# Mutating a minibinder against a SKP1-like protein

The target is a SKP1-like protein from grasses (Poaceae).

Target sequence: MAADKKEVADDTILLISSDGEHFNVPSAAASLSQLVSNMIENDCTTNGVPLPNVASKVLAKVIEYCVKHAAAAEDEEKELKSFDAEFMIDVDKNMLYGLLLASNFLNIKSLLDLCCQHTANLIKGKSPEQIRKEFGIKNDFTPEEEEIRKENTWAFE

Starting binder: SEKARHVFETFEALIQWLLRPPTPPHVFSGDVFVKLLAALFKEFGVEDEEEQRAAASFVYERAKPKFGGNPYFPDFGRLTREEFLELVEEAR

Folding the sequences together gives this model.
């Protein structure tokens, strides 16, 4: 009976992933994204918000973060820190890359901060060569670029 | 300094990860790079969060006009190691 009509600033926002999956997200959670918040403010969300660069697997993870953080009371800061730590436990390097892209695109500053700090934590105490190996980075310098880079490396203090 | 050198080499490795092909150029905003630099400054001993952000922003803004080129050598690749280390020291 009730209502489509609620207050409603509308209770949910439809987000559409790059692979076409539909997610109905509480408006408060979606509003952690400055991009989505601006669209709500301008009445641009009626037909859903397509996210052409966020795959459904990554978007589900983003939504998990946003729902928890939007629901938290001010006095739950310690529980949120525990959530954030647990949230990152199952985030491998591919998911981390996707979360960095998504949080940047959606402009979710707190999630971007979390992901950047997690990246720094993963590299703590490792050499640049260990980082390249563990993150699966290929050296794609041309021979000319590699020579220039080596010359600059010789200029140590 | 030794710390500035380590920050440079670590940041370079992270840029290679973020911008490795086939990643489109400029897909990440400068905010991502500033936050990564700030986290690196934290890891290398800058304890104050405002100093972390200020140093990161200073280095990034001095290098930013040159990010339009090669993903591994955007404008950091055009800077010598000494020039980058000077930017890190000035950002202190």
């Amino acid at each position: 009976m009730a209502a489509d009509k609620k207050e409603v600033a509308d209770d949910t926002i439809l987000l559409i992933s790059s692979d076409g999956e539909h997610f109905n997200v509480p408006s408060a959670a979606a509003s952690l994204s400055q991009l989505v918040s601006n669209m709500i403010e301008n009445d641009c969300t009626t037909n859903g918000v397509p996210l052409p660069n966020v795959a459904s697997k990554v978007l589900a993870k983003v939504i998990e973060y946003c729902v928890k953080h939007a629901a938290a009371a001010e006095d739950e800061e310690k529980e949120l820190k525990s959530f954030d730590a647990e949230f990152m436990i199952d985030v491998d390097k591919n998911m981390l890359y996707g979360l960095l892209l998504a949080s940047n695109f959606l402009n979710i500053k707190s999630l971007l901060d979390l992901c950047c700090q997690h990246t720094a934590n993963l590299i703590k105490g490792k050499s640049p060569e260990q980082i390249r190996k563990e993150f699966g980075i290929k050296n794609d310098f041309t021979p000319e670029e590699e020579e220039i880079r080596k010359e600059n490396t010789w200029a140590f203090e | 300094s030794e710390k500035a050198r380590h920050v440079f080499e670590t940041f370079e490795a992270l840029i290679q990860w973020l911008l490795r092909p086939p990643t489109p150029p400029h897909v990440f905003s400068g905010d991502v790079f500033v936050k990564l630099l700030a986290a690196l400054f934290k890891e290398f001993g800058v304890e104050d969060e405002e100093e972390q952000r200020a140093a990161a922003s200073f280095v990034y803004e001095r290098a930013k006009p040159k990010f339009g080129g090669n993903p591994y050598f955007p404008d950091f690749g055009r800077l010598t190691r000494e020039e980058f280390l000077e930017l890190v020291e000035e950002a202190r």

All structures and binding effects here are computed predictions, not measurements.

## Mutant 1

The starting binder is the first reference. Its loop residue Phe28 rests against target Tyr97, Leu100 and Leu101. What does Phe28Thr do?

Result: The mutant ranks lower, with no reliable pose. Threonine is probably too small and polar to cover this hydrophobic patch.

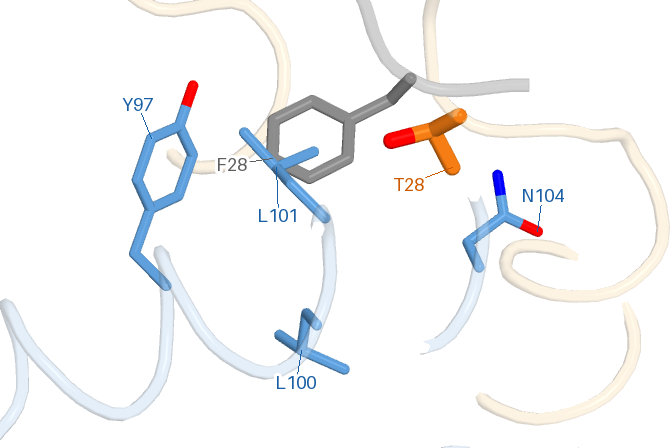
Phe28Thr (old side chain gray, new orange) beside target Tyr97, Leu100, Leu101 and Asn104 (blue). Throughout, dashed lines are the polar contacts of just the one model drawn; the text goes by what most predictions agree on, which may be fewer bonds.

## Mutant 2

Binder Gln16, in helix 1, hydrogen-bonds to target Arg132 and touches Ile137. Binder Lys42 (helix 2) grazes target Gln117, while loop residue Phe73 lacks a steady partner. How does Gln16Leu+Lys42Arg+Phe73Ile fare?

Result: It ranks about level, so the reference stays. Leu16 only brushes Arg132, suggesting that the hydrogen bond is dispensable.

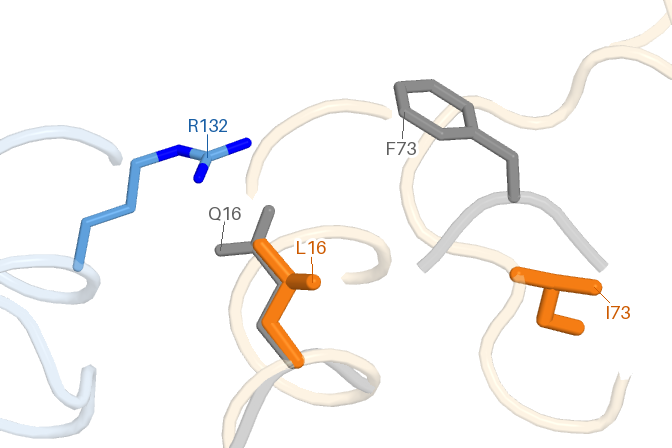
Gln16Leu and Phe73Ile, with target Arg132.

## Mutant 3

Gln16Arg+Tyr72Asp changes the same glutamine and a loop tyrosine without steady target contact. What follows?

Result: Little changes, and neither mutation is kept. Arg16 meets target Ile137 and Phe141 but approaches positively charged Arg149, while binder Glu12 loses its salt bridge to Arg132. Packing may offset the electrostatic cost.

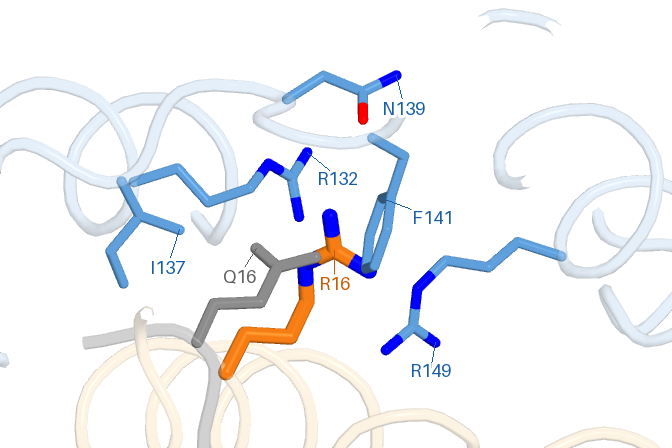
Gln16Arg near target Arg132, Ile137, Phe141 and Arg149.

## Mutant 4

Binder Leu14, in helix 1, contacts target Ile123. Does Leu14Ile matter?

Result: The ranking hardly moves, and leucine stays. The pose shifts, but isoleucine still reaches Ile123, apparently filling the same hydrophobic role.

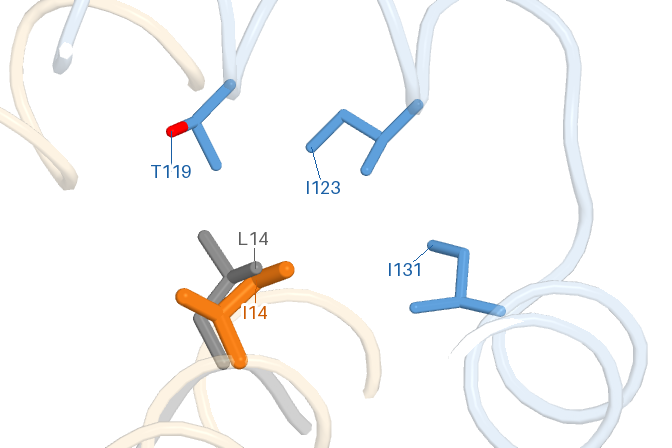
Leu14Ile beside target Thr119, Ile123 and Ile131.

## Mutant 5

In binder helix 1, Glu9 touches target Pro128, and Leu18 meets target Tyr97 through packing and a backbone hydrogen bond. Arg81 (helix 4) skims target Asn152. What comes of Glu9Leu+Leu18Asn+Arg81Ser?

Result: The set gives a predicted loss and no dependable pose. Polar asparagine may suit Tyr97 poorly, though its effect is not isolated.

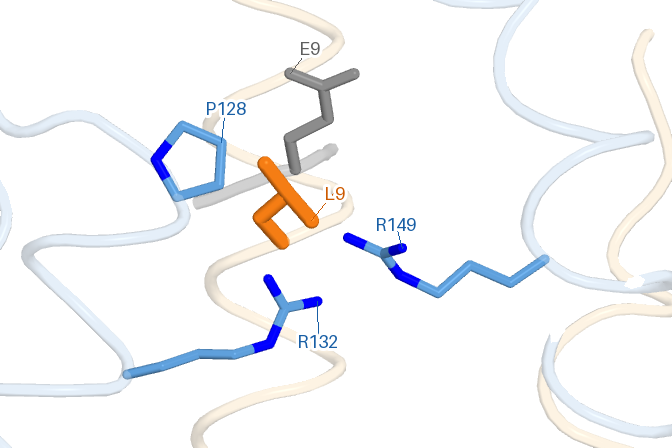
Glu9Leu with target Pro128, Arg132 and Arg149.

## Mutant 6

Binder Glu12 (helix 1) forms salt bridges with target Arg132 and Arg149, and loop residue Ser29 hydrogen-bonds to target Asn104. How does Glu12Val+Ser29Arg compare?

Result: It roughly ties with the reference, which stands. Those polar bonds vanish, while binder Phe8 gains contact with target Ala155. The bonds may be worth little, or the new packing may compensate.

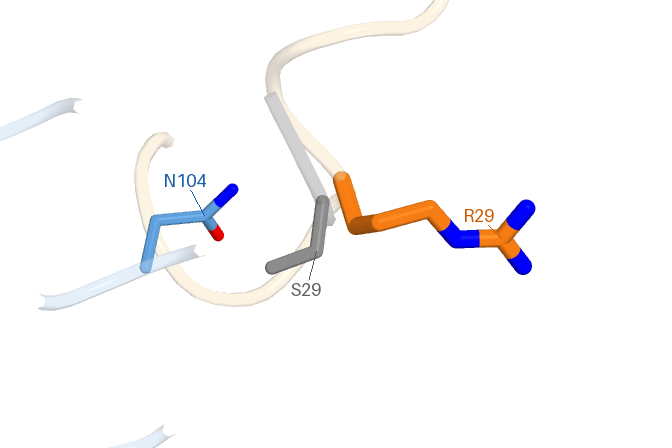
Ser29Arg beside target Asn104.

## Mutant 7

Binder Ala13, in helix 1, lies against target Arg132. What happens when Ala13Gly removes its methyl group?

Result: The effect is about neutral, and alanine stays. Gly13 only grazes target Ile131, and other contacts come and go, perhaps balancing out.

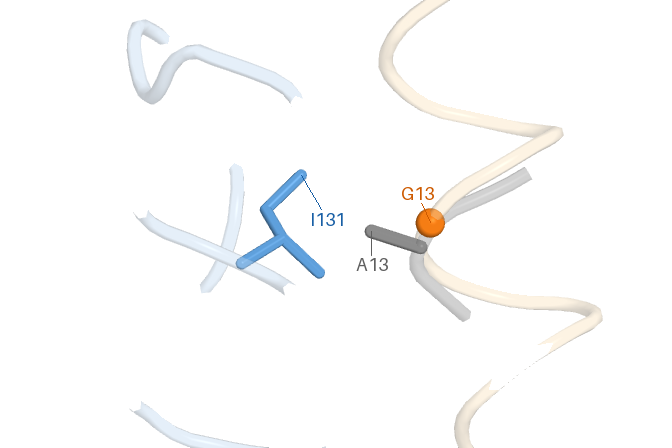
Ala13Gly near target Ile131.

## Mutant 8

Binder Phe28 covers the target's Tyr97 patch, Leu36 (helix 2) contacts target Cys116 and Thr119, and loop residue Leu79 has no steady partner. What does Phe28Leu+Leu36His+Leu79Val do?

Result: The modelled interface deteriorates, leaving the binder's placement uncertain. Losing the aromatic ring at 28 or adding polarity at 36 could be responsible.

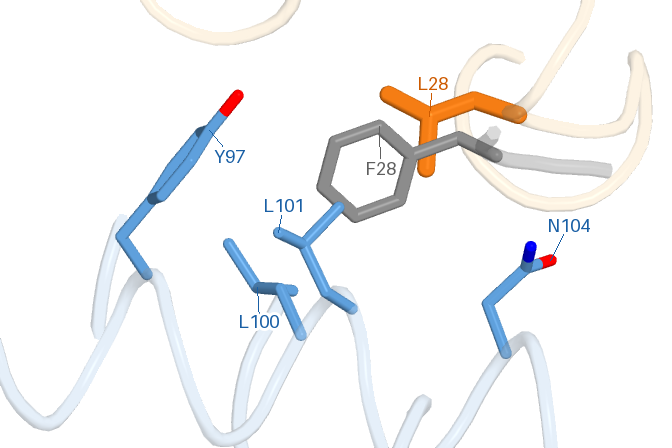
Phe28Leu with target Tyr97, Leu100, Leu101 and Asn104.

## Mutant 9

Binder Arg5 (helix 1) brushes target Phe156. Lys35 (helix 2) forms a salt bridge with target Asp113 and touches Leu112 and Cys116. Where does Arg5Ile+Lys35Arg rank?

Result: It ranks higher and becomes the reference. Ile5 has no steady contact. Arg35 keeps lysine's partners and adds target Lys109 despite their like charges, while binder Glu43 gains bonds to target Gln117 and Lys124. Closer engagement of helix 2 is a plausible cause, but neither mutation is tested alone.

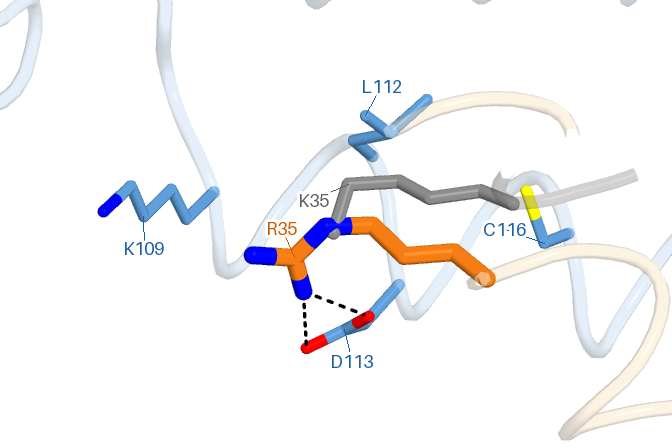
Lys35Arg among target Lys109, Leu112, Asp113 and Cys116.

## Mutant 10

Binder Leu40, in helix 2, sits against target Ala120. What is the effect of Leu40Tyr?

Result: It is predicted to destabilize the complex and is dropped. Tyr40 meets target Ile123, but binder Ala13, Leu14 and Arg35 lose contacts, suggesting that the bulkier ring disturbs the fit.

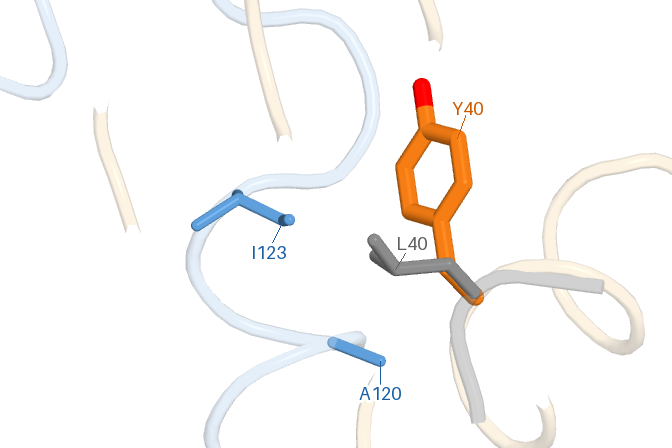
Leu40Tyr beside target Ala120 and Ile123.

## Mutant 11

Binder Glu9 touches target Pro128. How does Glu9Ile fare?

Result: The modelled interface improves, making this the reference. In a shifted pose, Ile9 reaches target Arg149 and Phe156 as well as Pro128, and binder His6 also meets Phe156. A hydrophobic side chain probably suits these nonpolar rings better than a carboxylate. Leucine here accompanies a loss in mutant 5, but alongside other mutations.

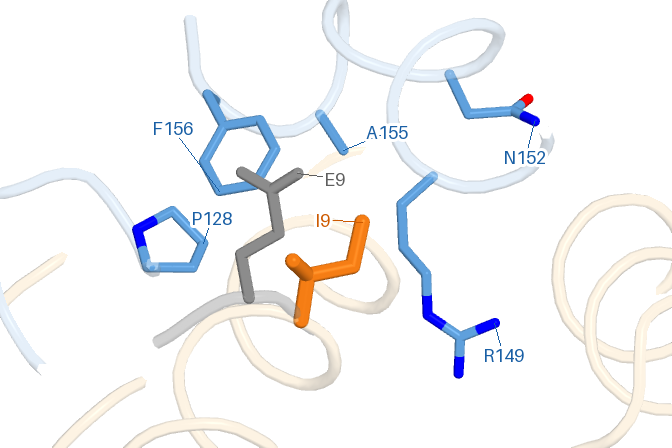
Glu9Ile with target Pro128, Arg149 and Phe156.

## Mutant 12

Binder Ile9 holds those contacts. Trp17 (helix 1) nestles among target Lys93, Leu96, Tyr97, Leu100, Phe135 and Ile137, and Glu43 (helix 2) bonds to target Gln117 and Lys124. What follows from Ile9Leu+Trp17Asp+Glu43His?

Result: The predicted loss is large, and no trustworthy pose emerges. Putting a small, charged aspartate into tryptophan's hydrophobic pocket is the likeliest cause, although the other mutations may contribute.

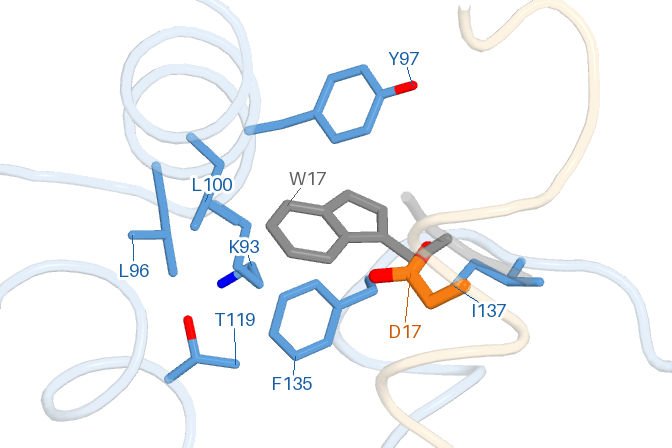
Trp17Asp amid target Leu96, Tyr97, Leu100, Phe135 and Ile137.

## Mutant 13

Near the binder's N-terminus, Glu2 skims target Ala155. Leu36 contacts target Cys116 and Thr119, and Leu85 (helix 4) touches target Ile148. How does Glu2Ile+Leu36Phe+Leu85Ala compare?

Result: It ranks lower. Phe36 adds target Leu100, but Ile2 and Ala85 lack steady partners, and other contacts rearrange. Crowding at 36 or lost packing at 85 may outweigh the additions.

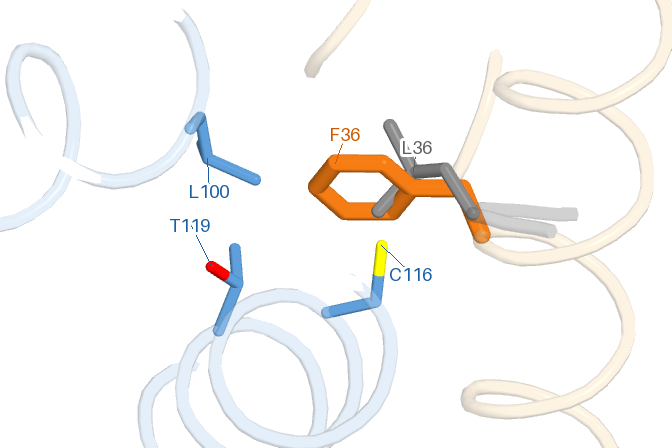
Leu36Phe beside target Leu100, Cys116 and Thr119.

## Mutant 14

Binder Glu2 skims target Ala155. In helix 1, Thr10 touches target Ile123, and Ala13 meets target Pro128, Ile131 and Arg132. What does Glu2Lys+Thr10Tyr+Ala13Glu do?

Result: It is predicted to stabilize the complex and becomes the reference. Tyr10 spans target Ile123, Ile131 and Phe156 and hydrogen-bonds to the Lys126 backbone. Glu13 forms a salt bridge with Arg132, while Lys2 only grazes target Trp154. Aromatic packing and charge pairing may both help, even as binder Gln16 loses hydrogen bonds and Ile9 leaves Pro128.

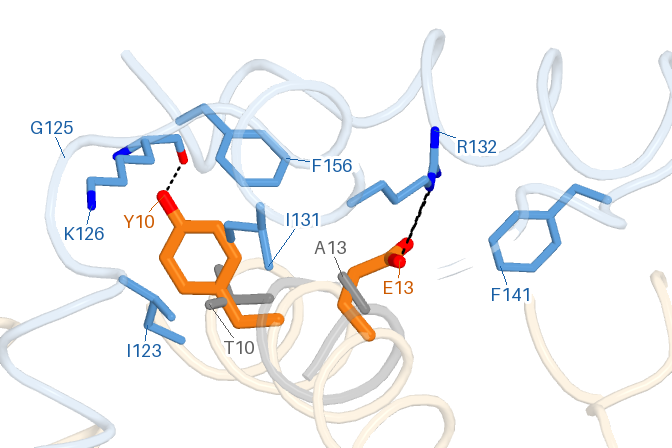
Ala13Glu and Thr10Tyr with target Ile123, Lys126, Ile131, Arg132 and Phe156.

## Mutant 15

In binder helix 1, Phe8 brushes target Arg149, and Leu14 contacts target Thr119 and Ile123. Where does Phe8Tyr+Leu14Ile rank?

Result: It sits about level with the reference and is not adopted. Both residues keep their predecessors' partners, as might be expected of conservative swaps.

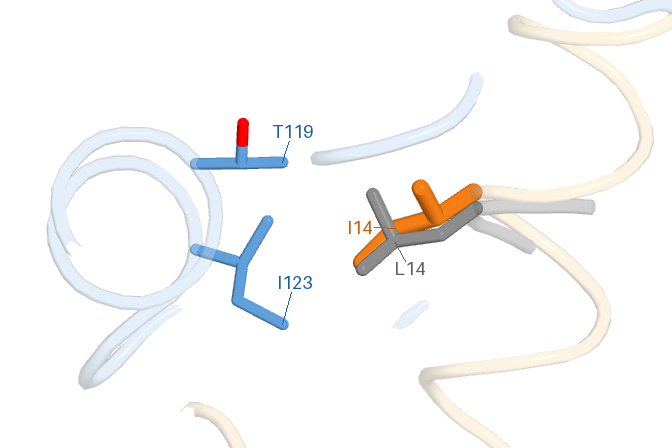
Leu14Ile beside target Thr119 and Ile123.

## Mutant 16

Binder Glu13 pairs with target Arg132, Leu36 contacts target Cys116 and Thr119, and Phe84 (helix 4) lies across target Ile148, Arg149 and Asn152. What comes of Glu13Met+Leu36Lys+Phe84Leu?

Result: The mutant ranks far lower and cannot be placed reliably. Removing a salt bridge, burying a charge and losing an aromatic ring could each contribute.

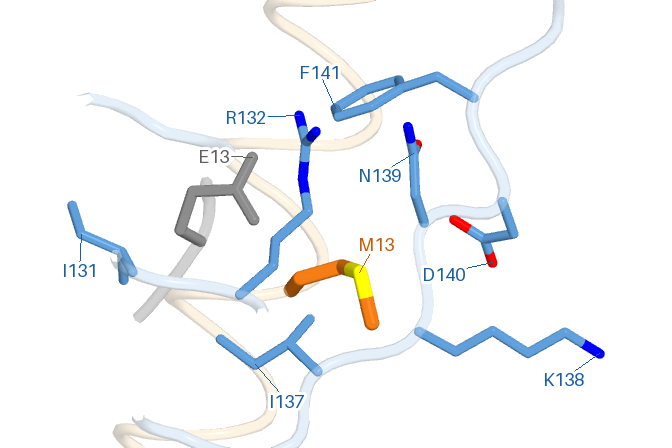
Glu13Met near target Ile131, Arg132, Ile137 and Phe141.

## Mutant 17

Binder Phe84 still covers target Ile148, Arg149 and Asn152. What does Phe84Ser do alone?

Result: The modelled interface deteriorates, so phenylalanine stays. Ser84 scarcely reaches Asn152, and contacts gained elsewhere apparently cannot replace the ring's broad packing.

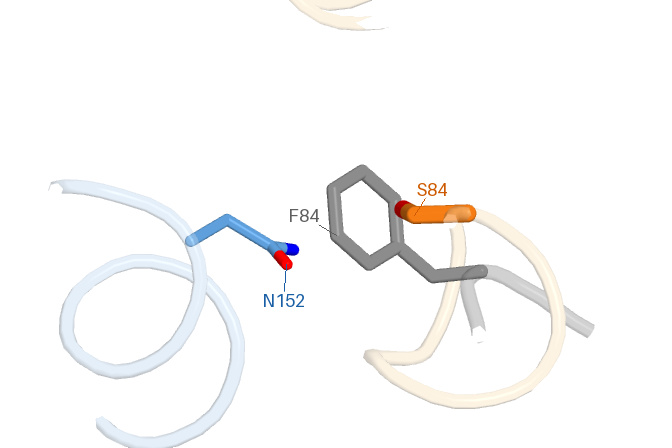
Phe84Ser beside target Asn152.

## The final design and what the target wants

Mutant 14 is the overall best and ranks far higher than the start. It carries Glu2Lys+Arg5Ile+Glu9Ile+Thr10Tyr+Ala13Glu+Lys35Arg.

Final sequence: SKKAIHVFIYFEELIQWLLRPPTPPHVFSGDVFVRLLAALFKEFGVEDEEEQRAAASFVYERAKPKFGGNPYFPDFGRLTREEFLELVEEAR

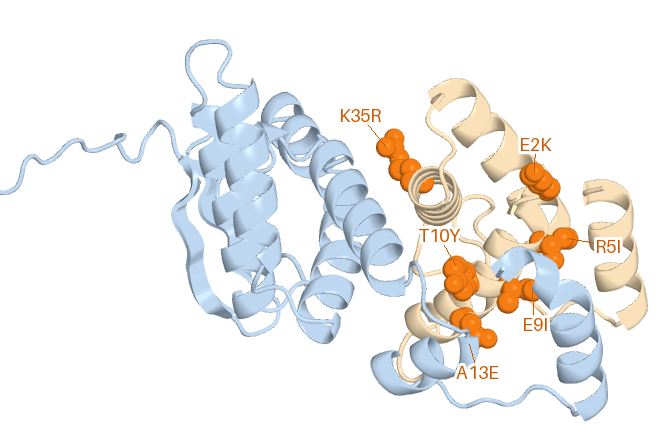
The final complex, with the target pale blue, the binder pale orange and mutated side chains as orange spheres.

The predictions favor broad hydrophobic coverage. Single mutations support aromatic binder residues at 28 and 84, facing target Tyr97 and Ile148 respectively. They also support isoleucine at 9, against target Phe156, and leucine at 40, against target Ala120.

Combined mutations point less directly to binder Trp17 in its hydrophobic pocket, Leu36 against target Cys116, and Tyr10 across target Ile123 and Ile131. They also suggest complementary charges, with binder Glu13 facing target Arg132 and binder Arg35 facing target Asp113. Binder position 14 accepts leucine or isoleucine, and 12, 16 and 29 appear tolerant.

The predictions disfavor small polar replacements for the aromatic anchors, extra bulk at 40 and, more tentatively, polar, charged or larger side chains at 36.